# Design review: a minibinder for PyrR

The target is the bifunctional protein PyrR from Planctomycetota, possibly a single domain of it.

Target sequence: MKKLADAQEVGKLVSELAGKVSGRLLGNGGKASDWALVGIRNRGDKLAERLAKAIGEEKFADRVGVLDITLYRDDLSEVAAQPIVQTTEIPFSVDGKDVVLVDDVLMTGRSVRAALASLMDFGRPKRVWLAVLVDRGGRELPIRADFVGLDLSKGAVGLEDGDHVQVLLDEVDEVDAIEVREAN

Starting binder: MFIVQIIKRYAGEDEDGNKLLQVTVIVRDENGDEAEAIQQVYYKQKFEIDIDRDEDGKPKVTITPLN

Modelled complex:
């Protein structure tokens, strides 16, 4: 296990990501009311909350949604002792809005493809943007992020093919960090 | 054991401008049997989800809005 970012560095990356998003949504006469953030569980939702706070919580606090895209059948093959609860919450109309999907790590693009399909069940956004804290590279689909905190798509010291990049957030993991974990 | 999916989606506003959500709860048990409940609530309105089994052992789900 190798640490790519400690808590201070994660905080800086989140602030920089918020600045990139804010620059686009407020630039060229943009209005925050035309925008929404939708986080992909389980860490993209916490990142979306952090981004909303950094940009100005009062501007679109009620326009932060959560998507859970975990497929039931993948979980059903493993019996759990306790109920598994999956929550999606989109408490606003997405119609005609610029929607920023937020995720922790972009690798293959398959989770983003699923999130796009799910989001369209809630309405017809004007445009969908993608913000990720980390771009790991390793794309299997023609999907890219519009806003990236830490770009590792060209590689990094100590990052091998097959290694996973994991984002840890205090809200979920009790610590902020970005780590490299070996495959298997 | 149950797998529970909760979906809260925007459902418009009442005539006073209070935001409404449609809450859908889908429950699946270990046998693959499913149940669904749908309820309209106000935004941030509390509600209770009851999950049980009917007389045939199949899932049963109910959503009750709270005051």
């Amino acid at each position: 296990m190798k640490k790519l970012a400690d808590a201070q560095e994660v905080g800086k990356l989140v602030s920089e990501l918020a600045g990139k998003v804010s620059g686009r949504l407020l630039g060229n006469g943009g209005k925050a009311s035309d925008w929404a953030l939708v986080g992909i569980r389980n860490r993209g939702d916490k990142l979306a909350e952090r981004l909303a706070k950094a940009i100005g919580e009062e501007k679109f606090a009620d326009r932060v949604g959560v998507l859970d895209i975990t497929l039931y059948r993948d979980d059903l093959s493993e019996v759990a002792a306790q109920p598994i609860v999956q929550t999606t919450e989109i408490p606003f109309s997405v119609d005609g809005k610029d929607v920023v999907l937020v995720d922790d790590v972009l690798m293959t693009g398959r989770s983003v493809r699923a999130a796009l399909a799910s989001l369209m069940d809630f309405g017809r956004p004007k445009r969908v943007w993608l913000a990720v804290l980390v771009d790991r590279g390793g794309r299997e689909l023609p999907i890219r992020a519009d806003f990236v905190g830490l770009d590792l798509s060209k590689g990094a010291v100590g990052l091998e093919d097959g290694d996973h990049v994991q984002v840890l957030l205090d809200e979920v993991d009790e610590v902020d960090a970005i780590e490299v974990r070996e495959a298997n | 054991m149950f797998i529970v999916q909760i979906i809260k989606r925007y459902a418009g506003e009442d005539e006073d401008g209070n935001k409404l959500l449609q809450v859908t709860v889908i429950v699946r048990d270990e046998n693959g049997d499913e149940a669904e409940a749908i309820q309209q609530v106000y935004y941030k309105q509390k509600f209770e989800i009851d999950i049980d089994r009917d007389e045939d052992g199949k899932p049963k789900v109910t959503i009750t809005p709270l005051n």

However plausible they look, the structures and binding effects described here are computed predictions, not measurements.

## 1. R9N/R28M

Given R9N/R28M, the model expects much weaker binding than for the starting design. Binder R9, on the first strand, rests against target F122 and hydrogen-bonds to the backbone of target D121, while R28, on the second strand, only grazes target L76. The mutant cannot be placed reliably on the target. Asparagine may be too short to replace R9, but the mutations are not tested separately. The starting design remains the running best.

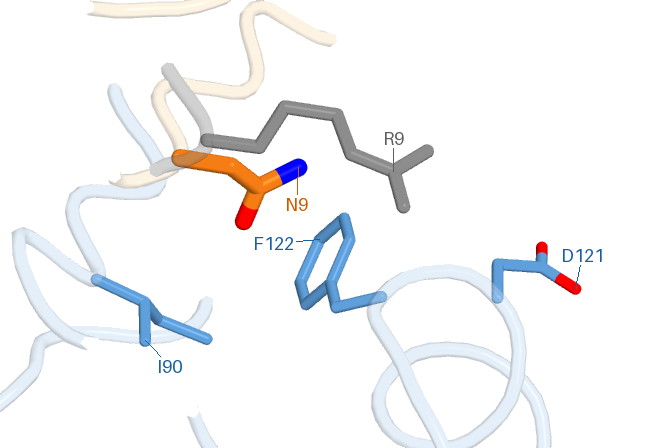
R9N near target I90, D121 and F122, with the old side chain gray, the new one orange and target residues blue. Dashes in these pictures mark polar contacts in a single prediction; some don't hold up in repeat predictions, and the text doesn't count them.

## 2. I3L/Y43G

I3L/Y43G in the binder: likely a far poorer binder than the running best. Binder I3 lies against target L76 and I84, and Y43, on the third strand, against target P91. No dependable pose emerges for the mutant. Glycine removes the ring and may loosen the strand, which makes it the likelier culprit, although leucine could contribute.

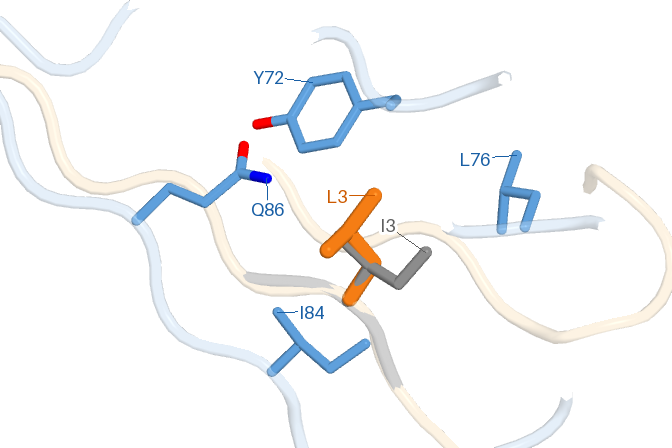
I3L, overlaid on the earlier pose, with target Y72, L76, I84 and Q86.

## 3. F2I/R9K

Let's talk about F2I/R9K. It is predicted to help binding. Binder position 2 keeps its backbone hydrogen bond with target I84, and the neighboring M1 now touches that residue too. K9 stays against target F122 but lacks arginine's bond to D121, so that bond appears dispensable. Neither mutation can be credited alone, and both are carried forward.

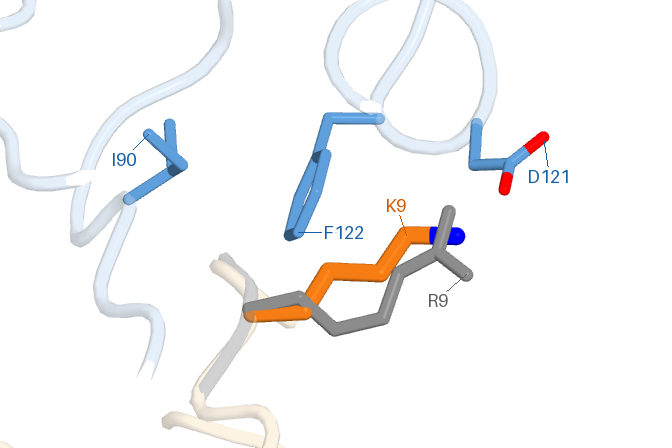
R9K beside target I90, D121 and F122.

## 4. Q5E/K9F

With Q5E/K9F, the model expects diminished binding, and the pair is dropped. Binder F9 reaches target I90 as well as F122, which looks like a reasonable hydrophobic fit. E5 keeps glutamine's contact with target L71 and adds Q86, but brings a negative charge close to target D68. That repulsion may outweigh any benefit from the ring.

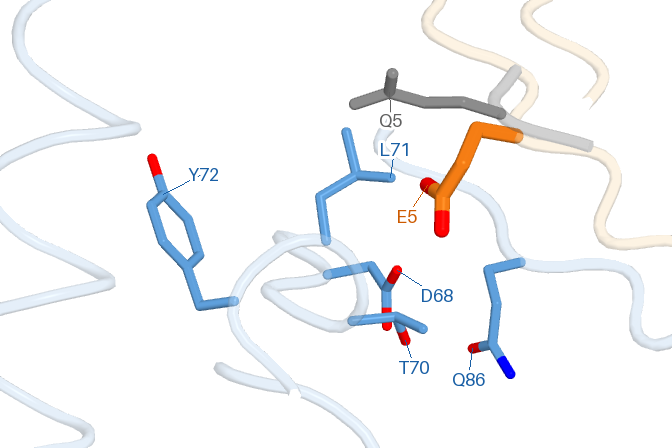
Q5E among target D68, T70, L71, Y72 and Q86.

## 5. I3W/K9W

I3W/K9W likely makes a poorer binder than the running best. Binder I3 by now only brushes target L71 and I84. W3 settles against I84, while binder M1 moves from there to target A80, perhaps displaced by the larger ring. W9 meets target F122 as lysine does, finding no new partner for its bulk. Neither mutation is kept.

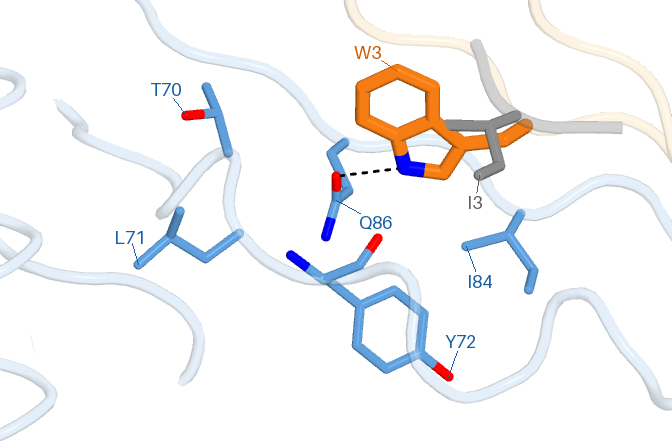
I3W with target T70, L71, Y72, I84 and Q86.

## 6. I6H

Consider I6H. It is predicted to hurt binding badly. Binder I6 leans on target T87 and pairs its backbone with Q86 and T88, joining the first strand to a target strand. Histidine adds a hydrogen bond to T87, but the pose shifts and the backbone bond to Q86 disappears, as do those from binder I2 and V4 to target I84. A β-branched residue probably supports this pairing better, and I6 stays.

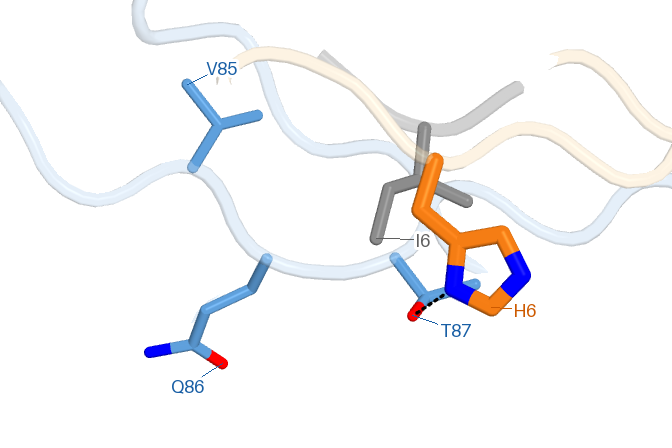
I6H alongside target V85, Q86 and T87.

## 7. K9Y

Given K9Y, the model expects improved binding. Where binder K9 touches only target F122, tyrosine lies against both I90 and F122 and hydrogen-bonds to the backbones of V94 and F122. The site seems to suit a ring that covers hydrophobic side chains while presenting a hydroxyl to the main chain. This single mutation accounts for the gain and joins the running best.

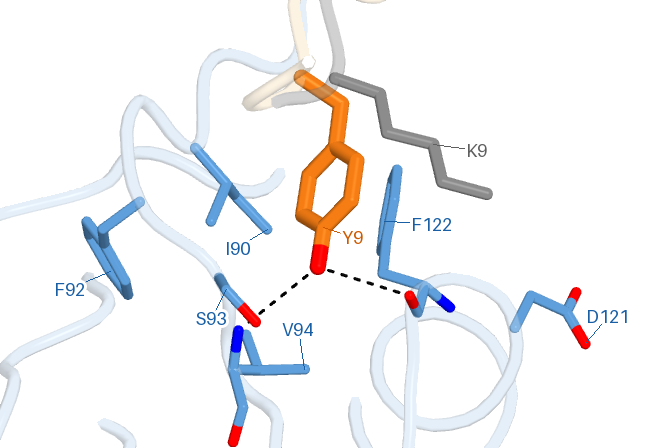
K9Y with target I90, F92, S93, V94, D121 and F122.

## 8. I6V/Y10D

I6V/Y10D in the binder: likely weaker than the running best, and not retained. Valine preserves the backbone bonds at position 6 and the contact with target T87. Binder D10 keeps tyrosine's backbone bond to target I90 and its contacts with F92 and S93, but loses P91. Uncovering that proline is a plausible cost, though the smaller valine may share the blame.

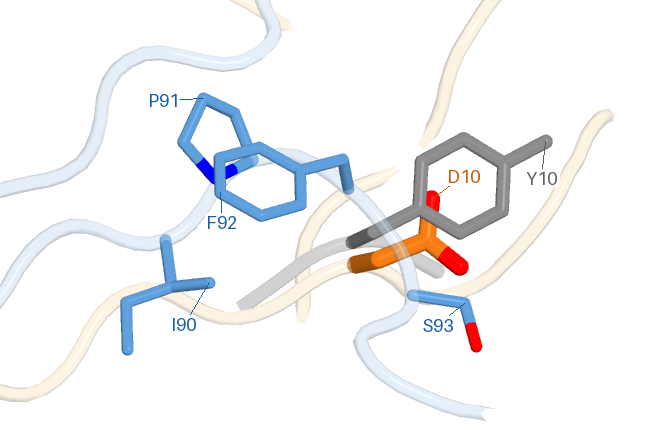
Y10D next to target I90, P91, F92 and S93.

## 9. L21F

Let's turn to L21F. It sharply reduces predicted binding, so leucine stays. Either side chain at this second-strand position touches target P91. Elsewhere, binder Y43 loses its hydrogen bond and contact with target D62, and binder Q5 leaves target Q86, although I7 gains target T88. The larger ring may disturb its neighbors, but the local contacts do not explain so large a drop.

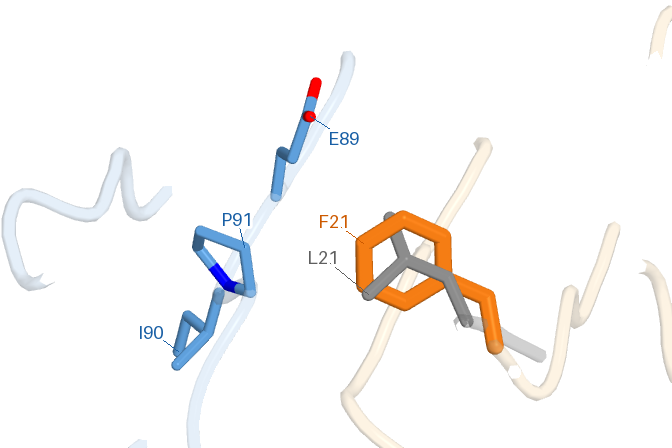
L21F near target E89, I90 and P91.

## 10. K44S

For K44S, the model expects greatly diminished binding. Binder K44 sits in a loop and just skims target D62, while serine has no consistent target contact. The hydrogen bonds from binder K19 to the target P91 backbone and from binder Y43 to target D62 vanish, with Y43 bonding to P91 instead. The lysine, which is retained, may matter through longer-range attraction or by organizing nearby side chains.

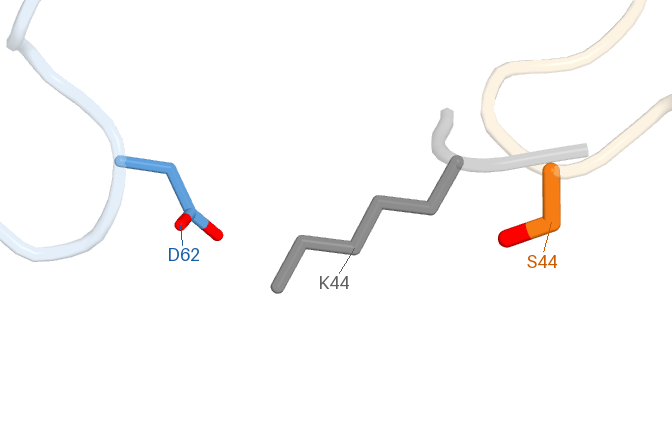
K44S and target D62.

## 11. K19R/L21K

K19R/L21K likely gives a much poorer binder than the running best, and is set aside. On the binder's second strand, R19 keeps lysine's bond to the target P91 backbone and adds a salt bridge with D62. K21, however, gives up leucine's contact with P91. Losing that hydrophobic cover probably costs more than the salt bridge returns, though the effects are not separated.

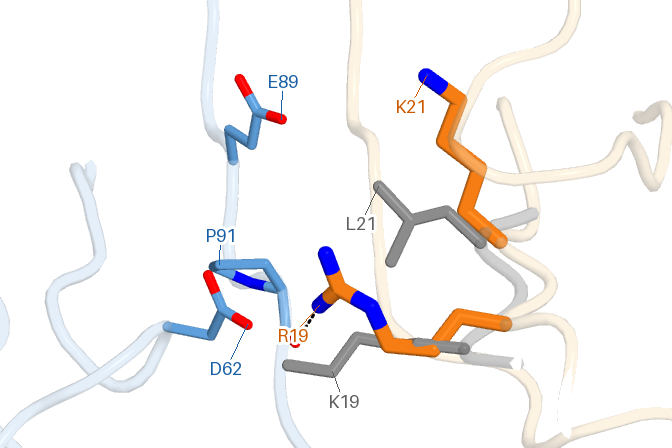
K19R/L21K with target D62, E89 and P91.

## 12. K8Q/K44Y

Take K8Q/K44Y. It hurts modelled binding and is not carried forward. Binder Q8 preserves the backbone pairing with target T88 and I90, but trades lysine's salt bridge to E89 for a hydrogen bond. Binder Y44 reaches target P91, while Y43 loses both P91 and D62. Each mutation removes a positive charge near a target carboxylate, so either could be responsible.

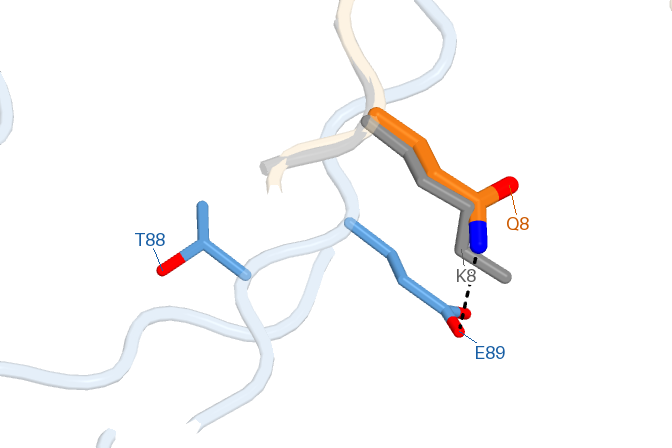
K8Q beside target T88 and E89.

## 13. M1S/V4I

Given M1S/V4I, the model expects stronger binding. Binder S1 keeps methionine's contact with target I84 and adds a hydrogen bond to the A80 backbone. I4 maintains the pairing with target I84 and Q86, and its extra carbon reaches V85, which valine does not in the running best. Either addition could explain the gain, which comes despite binder Y43 losing its bond to target D62. Both mutations are carried forward.

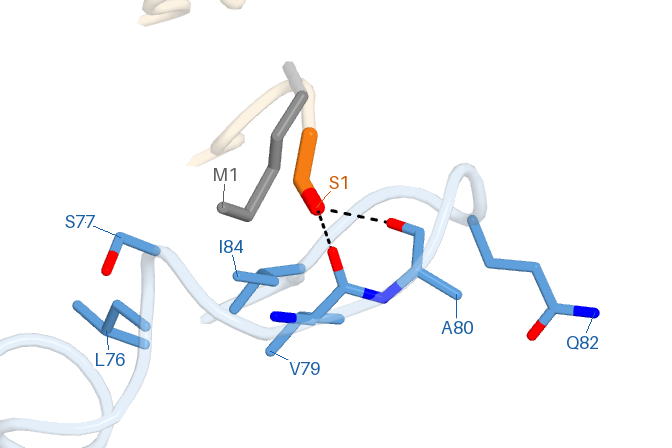
M1S among target L76, S77, V79, A80, Q82 and I84.

## 14. Q5Y/I6K

Q5Y/I6K in the binder: likely far worse than the running best, which stands. Binder Q5 touches target L71 and Q86, and I6 bonds to the backbones of Q86 and T88. The mutant has no trustworthy pose from which to read new contacts. As with I6H, removing a β-branched residue may undermine the strand pairing, but the tyrosine could also interfere.

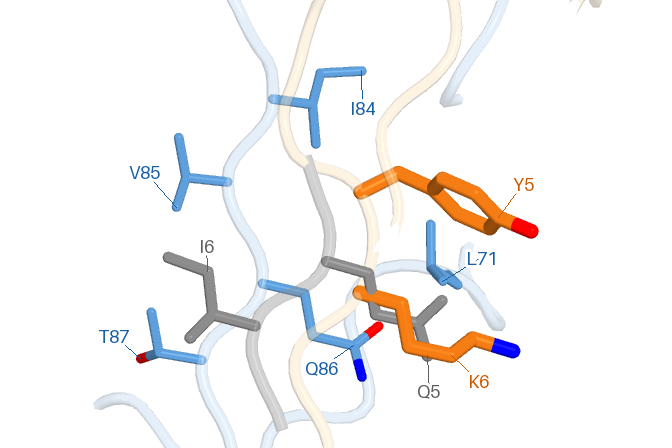
Q5Y/I6K, overlaid on the earlier pose, with target L71, I84, V85, Q86 and T87.

## 15. S1E/K8R

Let's talk about S1E/K8R. It is expected to weaken binding, and neither mutation is kept. Binder E1 loses serine's hold on target A80 and I84, making only glancing contact with Q82. R8 keeps the backbone pairing and still touches target E89, but without the salt bridge. Preserving a charge evidently need not preserve its geometry, and both losses may contribute.

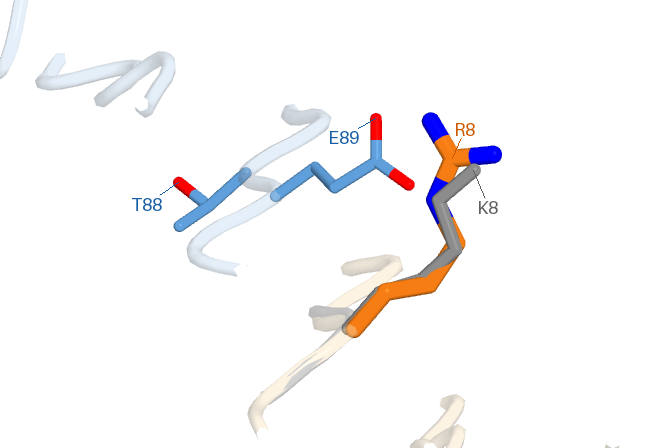
K8R near target T88 and E89.

## 16. S1I/Q5Y

With S1I/Q5Y, the model expects diminished binding, leaving the running best unchanged. Binder I1 loses the bond to target A80 and the contact with I84, and only brushes P83. Y5 meets target L71 and Q86 just as glutamine does, so position 1 is the likelier cause. Because Y5 permits a pose here, I6K also becomes the stronger suspect in mutant 14.

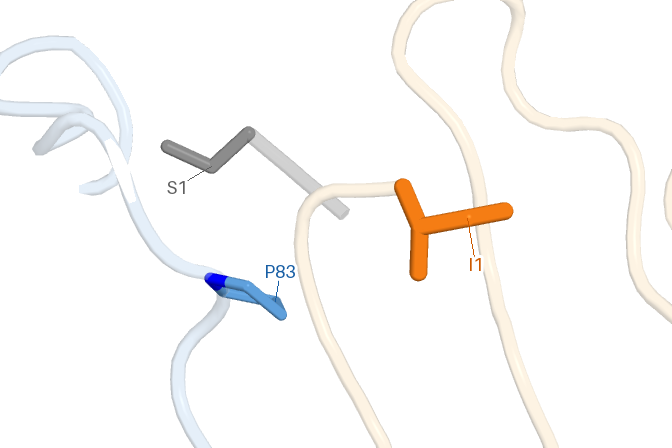
S1I near target P83, with the earlier binder overlaid on the new pose.

## The best design

The overall best is mutant 13, which carries M1S/F2I/V4I/R9Y relative to the start and is predicted to bind far better, with a confidently modelled interface.

Final binder: SIIIQIIKYYAGEDEDGNKLLQVTVIVRDENGDEAEAIQQVYYKQKFEIDIDRDEDGKPKVTITPLN

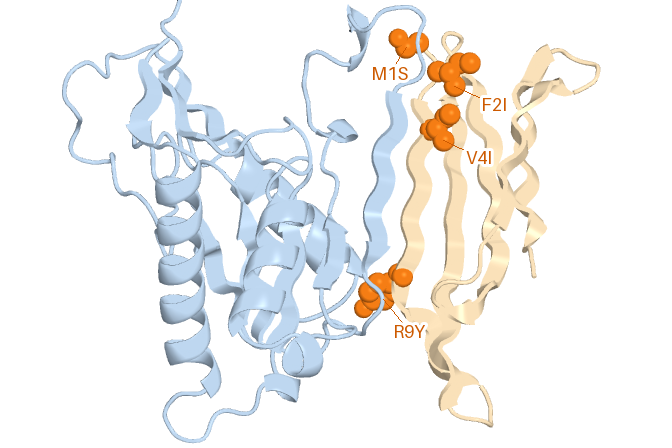
The final complex, with the target pale blue, the binder pale orange and side chains that differ from the start as orange spheres.

## What this target wants

The predictions favor a binder that pairs with the target strand from I84 to I90 through the backbones of binder positions 2, 4, 6, 8 and 10. Isoleucine suits positions 2, 4 and 6. The clearest side-chain preference is tyrosine at 9, covering target I90 and F122 while bonding to nearby backbone. Serine at 1, bonding to target A80, and lysine at 8, pairing with target E89, also look favorable, though that evidence comes from double mutants.

Around target P91, the predictions favor hydrophobic contact from binder Y10, L21 and Y43. Positive charge appears useful near target D62, where binder K19 forms a salt bridge in the final design and K44 matters despite little direct contact.

They argue most directly against histidine at binder position 6, phenylalanine at 21 and serine at 44. Less certainly, they disfavor acidic residues at 1, 5 and 10, lysine at 6 or 21, and glycine at 43.